Designing a minibinder against a Nitrospirota nucleotidyltransferase domain

The target is a polymerase beta nucleotidyltransferase domain-containing protein from Nitrospirota, and the sequence shown may be one domain of it. The site is mostly helical, with neighboring strands and loops, and mixes hydrophobic and charged side chains.

Target sequence: MDSCDTLIEEIKKLLSPREEIILAYLFGSFSKGIPSSRSDIDIAVLIQEGISEEEYPYGYRSELLTYLIKGLRTNRIDLVILNDASPFLKFQVLRHGKIILSKSENIRIDFQVKVITRYNDVKRLIDIQHRYLSERLKNGTYGKR

Starting minibinder, 82 residues: QEIDPEEEDAFFLLVEDAVAAFEQSPDQFEDAVEFIFEDYGISPEEFLALADRYFRRHGDRAFYAEVRRHLEKFLRRYERRQ

Structure prediction before any mutation:
């Protein structure tokens, strides 16, 4: 049994009882099978909308991180809340990450489509405009309105 | 073809993504910047120029000075690998 698969199952057991977590991914060096002694366990979660701040007086991310530190018995954890993550980070999680938990295939597919579509749209814009970028930077016209 | 304002700002979206990665960790920042170079084909010179222009528009000079220092440090390592 792969040590990555063992970690995924352990995280899945910790996250499955949490009703607000719809999707979870393992990403970073552990998902690629190349962890170093400095490696964090990189975990990304997608949570349902409408989480009450009264339930999480120190913030949802901090509470979940504390929960994971306790359950995995390590503080070398990097936790990403996908709902608020940058488009780059969302794309990297999907491109290189491994699924830990999916409670809704419809939500997983919708999330994937939105993230990939945004990446492709930005890539298309960059590819079209890149050959003119150097000239626009020299002339000082980039970003003017 | 008319340039949509969203298309005009597309390169700044890449800088925003790198800044967001920096807020998470230095390792995530370096991964994001390397991805920008390799997947989007933006040169280190171009990205530094884009980053400098972005930072001038968006304030908080102390924070962006730190981001710039980390970028320069990473660029020296990146170019040695070439």
């Amino acid at each position: 049994m792969d040590s990555c698969d063992t970690l995924i199952e352990e995280i899945k057991k910790l996250l499955s009882p949490r009703e607000e977590i719809i999707l979870a991914y393992l990403f970073g060096s552990f998902s690629k099978g190349i962890p170093s002694s400095r490696s964090d366990i990189d975990i990304a979660v997608l949570i349902q909308e409408g989480i009450s701040e009264e339930e999480y007086p120190y913030g949802y991310r901090s509470e979940l991180l504390t929960y994971l530190i306790k359950g995995l018995r390590t503080n070398r954890i990097d936790l990403v809340i996908l709902n608020d993550a940058s488009p780059f980070l969302k794309f990297q999680v999907l491109r290189h990450g491994k699924i830990i938990l999916s409670k809704s295939e419809n939500i997983r597919i919708d999330f994937q489509v939105k993230v990939i579509t945004r990446y492709n749209d930005v890539k298309r814009l960059i590819d079209i405009q890149h050959r003119y970028l150097s000239e626009r930077l020299k002339n000082g016209t980039y970003g003017k309105r | 073809q008319e340039i949509d304002p969203e298309e005009e700002d597309a390169f700044f979206l890449l800088v925003e993504d790198a800044v967001a990665a920096f807020e998470q960790s230095p390792d995530q920042f370096e991964d994001a910047v390397e991805f920008i170079f390799e997947d989007y084909g933006i040169s280190p010179e171009e990205f530094l120029a884009l980053a400098d222009r972005y930072f001038r528009r968006h304030g908080d000079r102390a924070f962006y000075a730190e981001v710039r220092r980390h970028l320069e440090k990473f660029l020296r390592r990146y170019e040695r690998r070439q």

All structures and binding outcomes here are computed predictions, and none comes from an experiment. Each step mutates the best design so far and is compared with it. Mutations always refer to the binder.

Step 1. What does E7->Q do in the binder's first helix?

Result: It is predicted to be neutral and is not kept. The glutamate has no steady partner, while the uncharged glutamine rests against target L125. That added contact brings no evident gain.

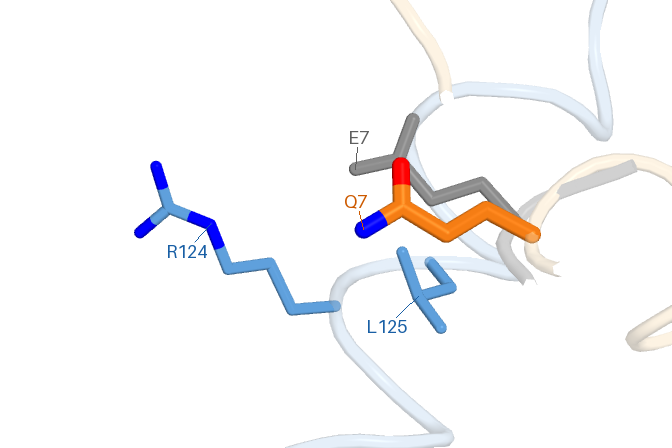
E7->Q is shown with the old side chain in gray, the new one in orange, and target R124 and L125 in blue. Here and below, any dashes link polar atoms that lie close in one sampled model; the text goes by what most predictions agree on, which may be fewer bonds.

Step 2. How does R57->N, in the third helix, affect the design?

Result: The mutation is computed to be favorable and is carried forward. The arginine hydrogen bonds to the backbone of target G143, whereas the shorter asparagine has no lasting contact. Binder R53 also stops leaning on target L137. These losses do not explain the improvement.

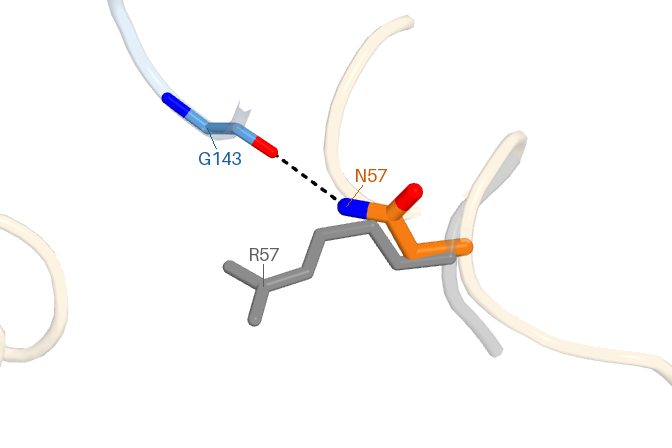
R57->N appears near target G143, with the old binder laid onto the new pose.

Step 3. What happens with E7->M + E8->N + F35->L, spanning the first two helices?

Result: The combination is predicted to be strongly deleterious and is dropped. Beforehand, binder E7 hydrogen bonds to target Q129, binder E8 grazes target Y142, and binder F35 sits among target F88, F91, Q92 and Y119. The mutant cannot be placed reliably on the target. Lost polar contact or reduced bulk could contribute, but no single mutation can be blamed.

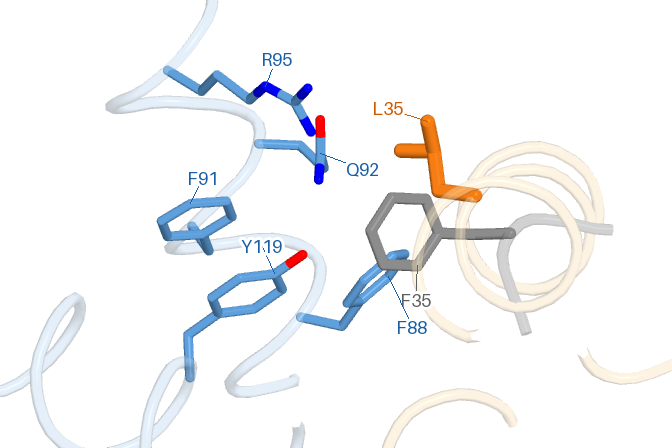
F35->L is shown with target F88, F91, Q92, R95 and Y119.

Step 4. What does E7->Q do now that the binder carries N57?

Result: This time it is computed to be unfavorable, so E7 stays. Glutamate and glutamine both lie against target Q129 and hydrogen bond to it, so the contacts leave the difference unexplained. Comparison with step 1 shows that a mutation's effect can depend on the rest of the design.

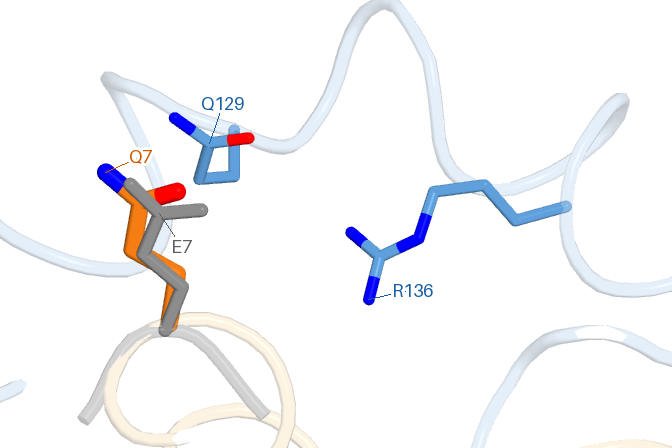
E7->Q appears beside target Q129 and R136.

Step 5. How does the first helix respond to D9->M + F12->L + A20->Y?

Result: These mutations are computed to be highly unfavorable and are discarded. Binder D9 and F12 have no steady target partners, and binder A20 touches target S86. The mutant has no dependable binding arrangement. A tyrosine may be too bulky for the alanine's place, although that change is not tested alone.

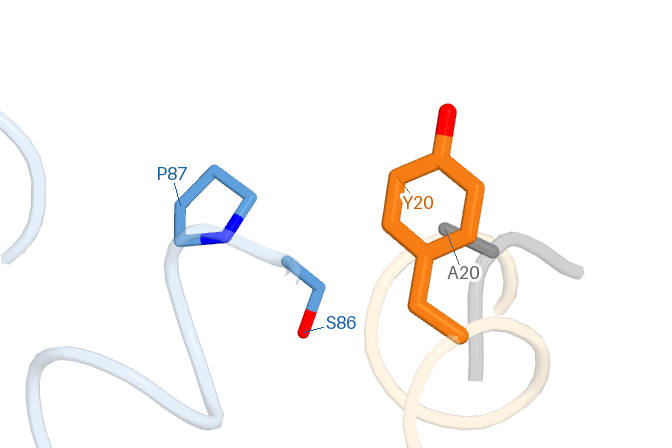
A20->Y is drawn with target S86 and P87.

Step 6. What follows from A21->D + D31->L + F35->L, in the first and second helices?

Result: The set is predicted to be beneficial and gives the new best design so far. Binder A21 only brushes target S86, but D21 hydrogen bonds to its side chain and backbone and also meets target L89. Binder D31 lies against target F88, while L31 contacts target F27 and L89. Binder L35 retains the phenylalanine's contacts with target F88 and Q92 but gives up F91 and Y119.

The binder shifts, and its D17 gains a hydrogen bond to the backbone of target F88. Plausibly, it helps to offer the serine a hydrogen bond acceptor while replacing a charge beside hydrophobic residues, but the credit belongs to the whole set. F35->L also appears in step 3, so its presence in an unfavorable group does not rule it out.

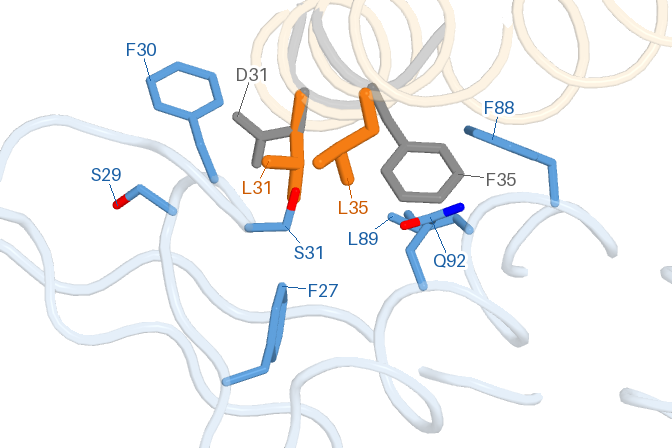
F35->L and D31->L are shown with target F27, F88, L89 and Q92, with the old binder laid onto the new pose.

Step 7. What is the effect of E7->Q + A10->L + R69->P?

Result: A strongly deleterious effect is predicted, and none is kept. Binder A10 nestles against target L125 and I126, while binder E7 and R69 have no steady contact. No trustworthy placement emerges for the mutant. Leucine might crowd the interface, or proline might disrupt the binder's fourth helix.

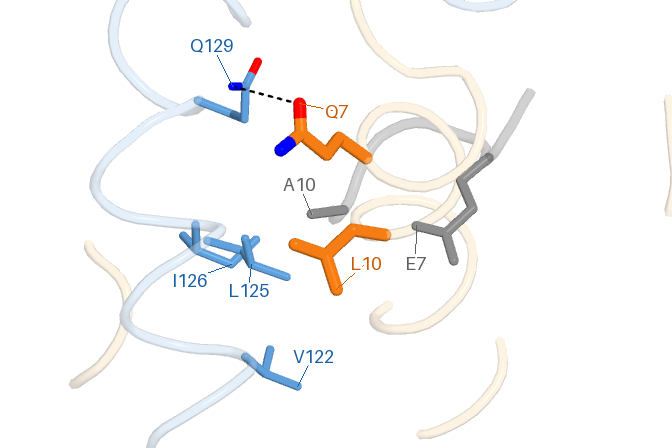
A10->L and E7->Q appear with target V122, L125, I126 and Q129.

Step 8. How does L13->Q + E34->K + L35->F fare across the first two helices?

Result: It is computed to be unfavorable and is set aside. Binder L13 makes a hydrophobic contact with target V122, whereas Q13 only skims target R118. Binder position 34 has no steady partner either way, and F35 meets target F88 and Q92 just as L35 does. Despite some new contacts elsewhere, binder D17 loses its salt bridge to target R118 and its hydrogen bond to the backbone of target F88. The losses may outweigh the gains.

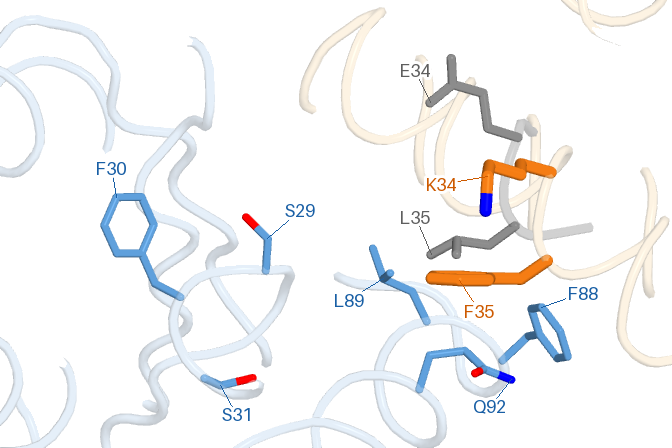
L35->F and E34->K are drawn with target S29, F30, S31, F88, L89 and Q92.

Step 9. What does E38->S do in the second helix?

Result: This single mutation is predicted to be severely deleterious, so E38 remains. The glutamate makes only glancing contact with target K32, yet the serine variant cannot be positioned with confidence. Lost charge attraction or serine's lower helix propensity could matter, but so slight a contact does not account for the size of the effect.

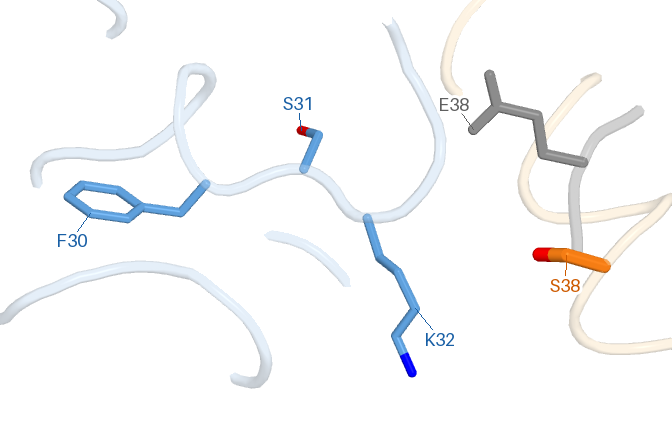
E38->S is shown near target F30, S31 and K32.

Step 10. What comes of A10->H + D17->N + D21->H along the first helix?

Result: Together they are computed to be very unfavorable and are not retained. Binder A10 lies against target L125 and I126. Binder D17 bonds to target R118 and the F88 backbone, and binder D21 to target S86. The mutant's placement is uncertain. Removing both carboxylates may undo these polar contacts, and the larger histidines may fit poorly.

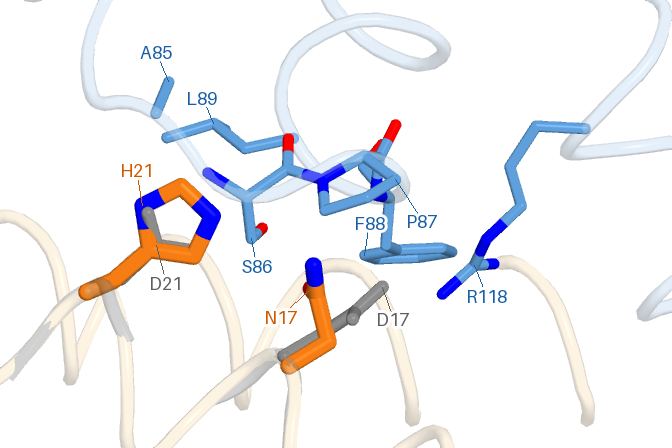
D17->N and D21->H appear with target S86, F88, L89 and R118, with the variant laid onto the earlier design's pose.

Step 11. How does the design respond to D9->A + Q28->A + R80->A, in the first, second and fourth helices?

Result: The alanines are predicted to be beneficial, and all are carried forward. Binder positions 9 and 80 have no steady contact before or after, and A28 touches target L89 as Q28 does. The binder shifts, bringing its A18 against target F88 and letting its Q24 hydrogen bond with target R61 and the I81 backbone. Meanwhile, binder D17 loses its bond to the backbone of target F88. Alanine's small size and preference for helices may support this new seating, though no mutation is isolated.

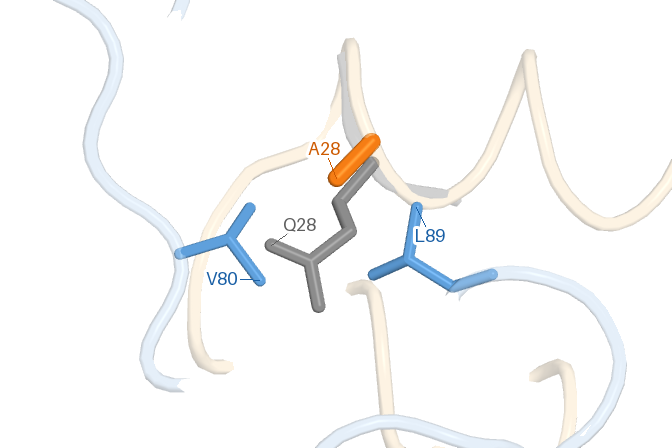
Q28->A is shown with target V80 and L89, with the old binder laid onto the new pose.

Step 12. What happens with F11->Y + F37->M + E46->A, one in each of the first three helices?

Result: The trio is computed to be strongly unfavorable and is dropped. Binder F11 rests on target I126 and Q129, binder E46 hydrogen bonds to target H130, and binder F37 has no steady target partner. The mutant yields no reliable complex. The added hydroxyl, the lost hydrogen bond or altered packing within the binder could each contribute.

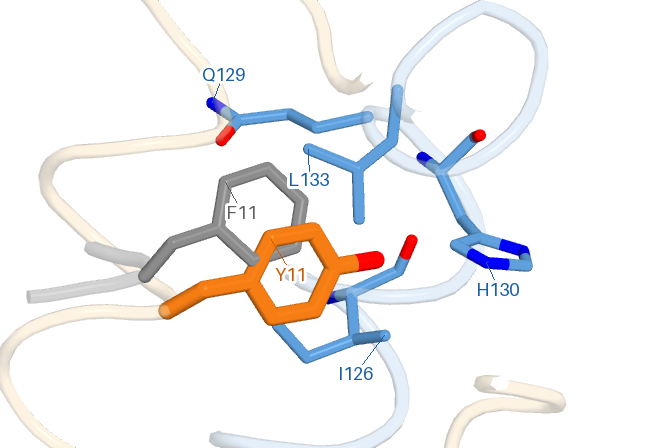
F11->Y appears with target I126, Q129, H130 and L133, with the variant laid onto the earlier design's pose.

Step 13. What does D27->R + L35->A + E46->A do in the second and third helices?

Result: It is predicted to be highly deleterious and is rejected. Binder D27 sits near the like charges of target D40 and D78, and R27 instead forms a salt bridge with target D42. However, binder L35 by now contacts target F88, F91, Q92 and Y119, of which alanine keeps only Q92. Binder A46 touches target L137 in place of the hydrogen bond to target H130, and the binder shifts. Lost hydrophobic contact may outweigh the better charge pairing.

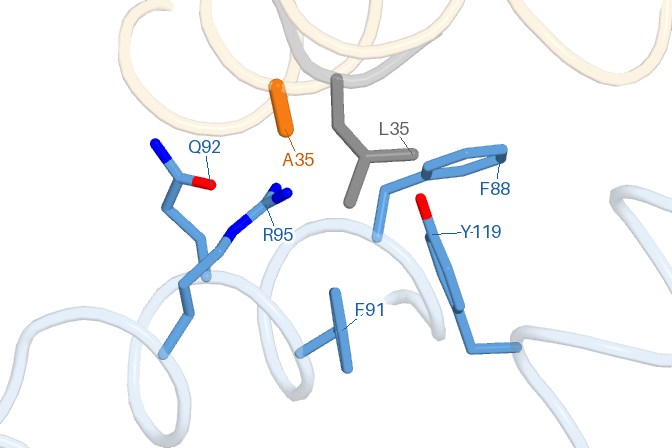
L35->A is drawn with target F88, F91, Q92, R95 and Y119.

Step 14. How does the second helix take A28->P + A32->S + Y40->V?

Result: The outcome is computed to be very unfavorable, and the best design so far stands. Binder P28 keeps the contact with target L89 and adds V80, but binder S32 only grazes that leucine, which A32 rests against. Binder Y40 spans target F88, Y119, V122 and K123 and hydrogen bonds to the Y119 backbone, while valine reaches only target F88 and I126. Reduced coverage and helix strain from proline are both plausible causes.

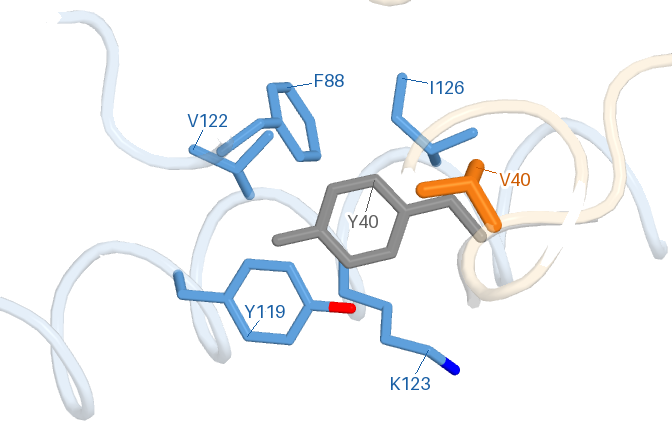
Y40->V is shown with target F88, Y119, V122, K123 and I126.

Step 15. What about D27->H + Y40->F + G41->S, in the second helix and the following loop?

Result: These are predicted to be strongly deleterious and are not adopted. Binder H27 removes a negative charge near target D78 but makes little contact, and binder S41 skims target H130 as glycine does. Binder F40 keeps the tyrosine's neighbors and adds target I126, but lacks the hydroxyl that bonds to the backbone of target Y119. Binder A18, L31 and D39 also lose contacts. The missing hydrogen bond or the loss of glycine's flexibility may be responsible.

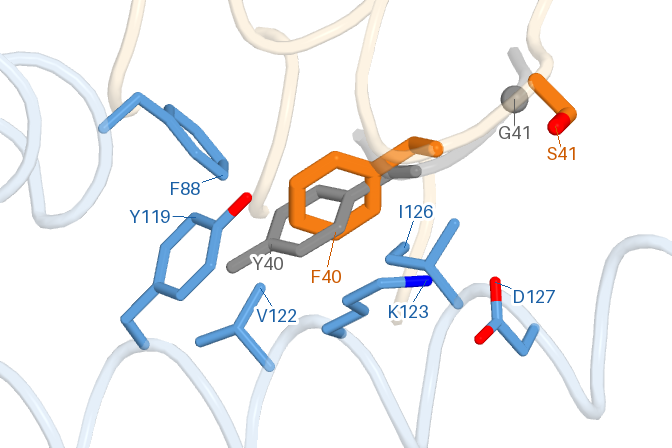
Y40->F and G41->S appear with target F88, Y119, V122, K123, I126 and D127.

Step 16. What is the effect of F11->D + A18->V + E46->D, in the first and third helices?

Result: The combination is predicted to be neutral and is not carried forward. Binder position 11 trades contact with target I126 and Q129 for hydrogen bonds to target H130 and Y142 and a salt bridge to target R136. Binder V18 still touches target F88, and binder position 46 moves its hydrogen bond from target H130 to S134. Binder A10, L14 and I42 lose hydrophobic contacts, so polar gains may roughly balance nonpolar losses.

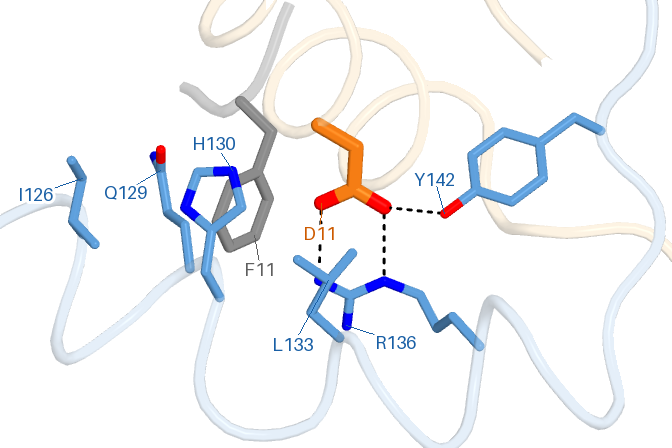
F11->D is drawn with target I126, Q129, H130, L133, R136 and Y142.

Step 17. How does D21->E + S25->D + L50->K fare?

Result: It is computed to be highly unfavorable and is discarded. Binder D21 hydrogen bonds to target S86, binder loop residue S25 does so to target D78, and L50 in the binder's third helix has no steady target contact. Where the mutant would sit is unclear. Glutamate may overreach the target serine, the new aspartate may repel target D78, and lysine may disturb the binder's fold.

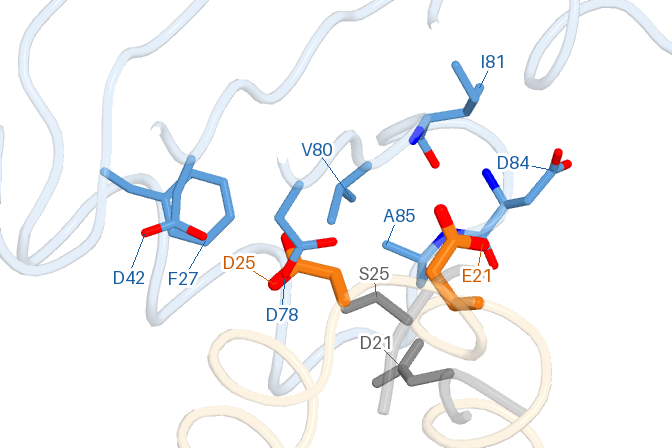
D21->E and S25->D appear with target D42, D78, V80, I81 and D84, with the variant laid onto the earlier design's pose.

The best design overall comes from step 11 and is predicted to be far more favorable than the start. It carries D9->A + A21->D + Q28->A + D31->L + F35->L + R57->N + R80->A.

Final sequence: QEIDPEEEAAFFLLVEDAVADFEQSPDAFELAVELIFEDYGISPEEFLALADRYFRNHGDRAFYAEVRRHLEKFLRRYEARQ

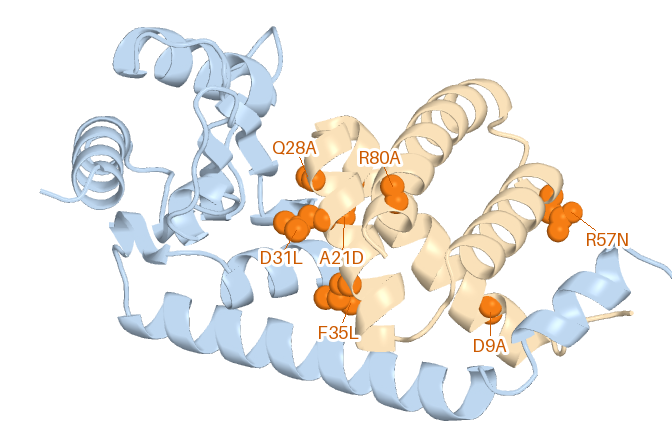
The whole final complex shows the target in pale blue and the binder in pale orange, with side chains that differ from the start as orange spheres.

The predictions favor a binder whose first two helices cover the hydrophobic surface around target F88, L89, Y119 and I126. Binder L14, L31, L35, I36 and Y40 supply much of that cover, with small alanines at positions 10, 28 and 32. The favored polar contacts pair binder D21 with target S86, binder Q24 with target R61 and I81, binder S25 with target D78, binder D39 with target R95, and the hydroxyl of binder Y40 with the backbone of target Y119. Binder position 11 seems more adaptable, accepting aspartate alongside other changes.

The predictions also favor keeping binder E7 and E38, each tested alone. The other cautions are less certain because they come from grouped mutations: avoid bulky residues at binder positions 10 and 20, larger replacements for D21, an acid at 25, alanine at 35 or 46, loss of the tyrosine at 40, and prolines in the helices.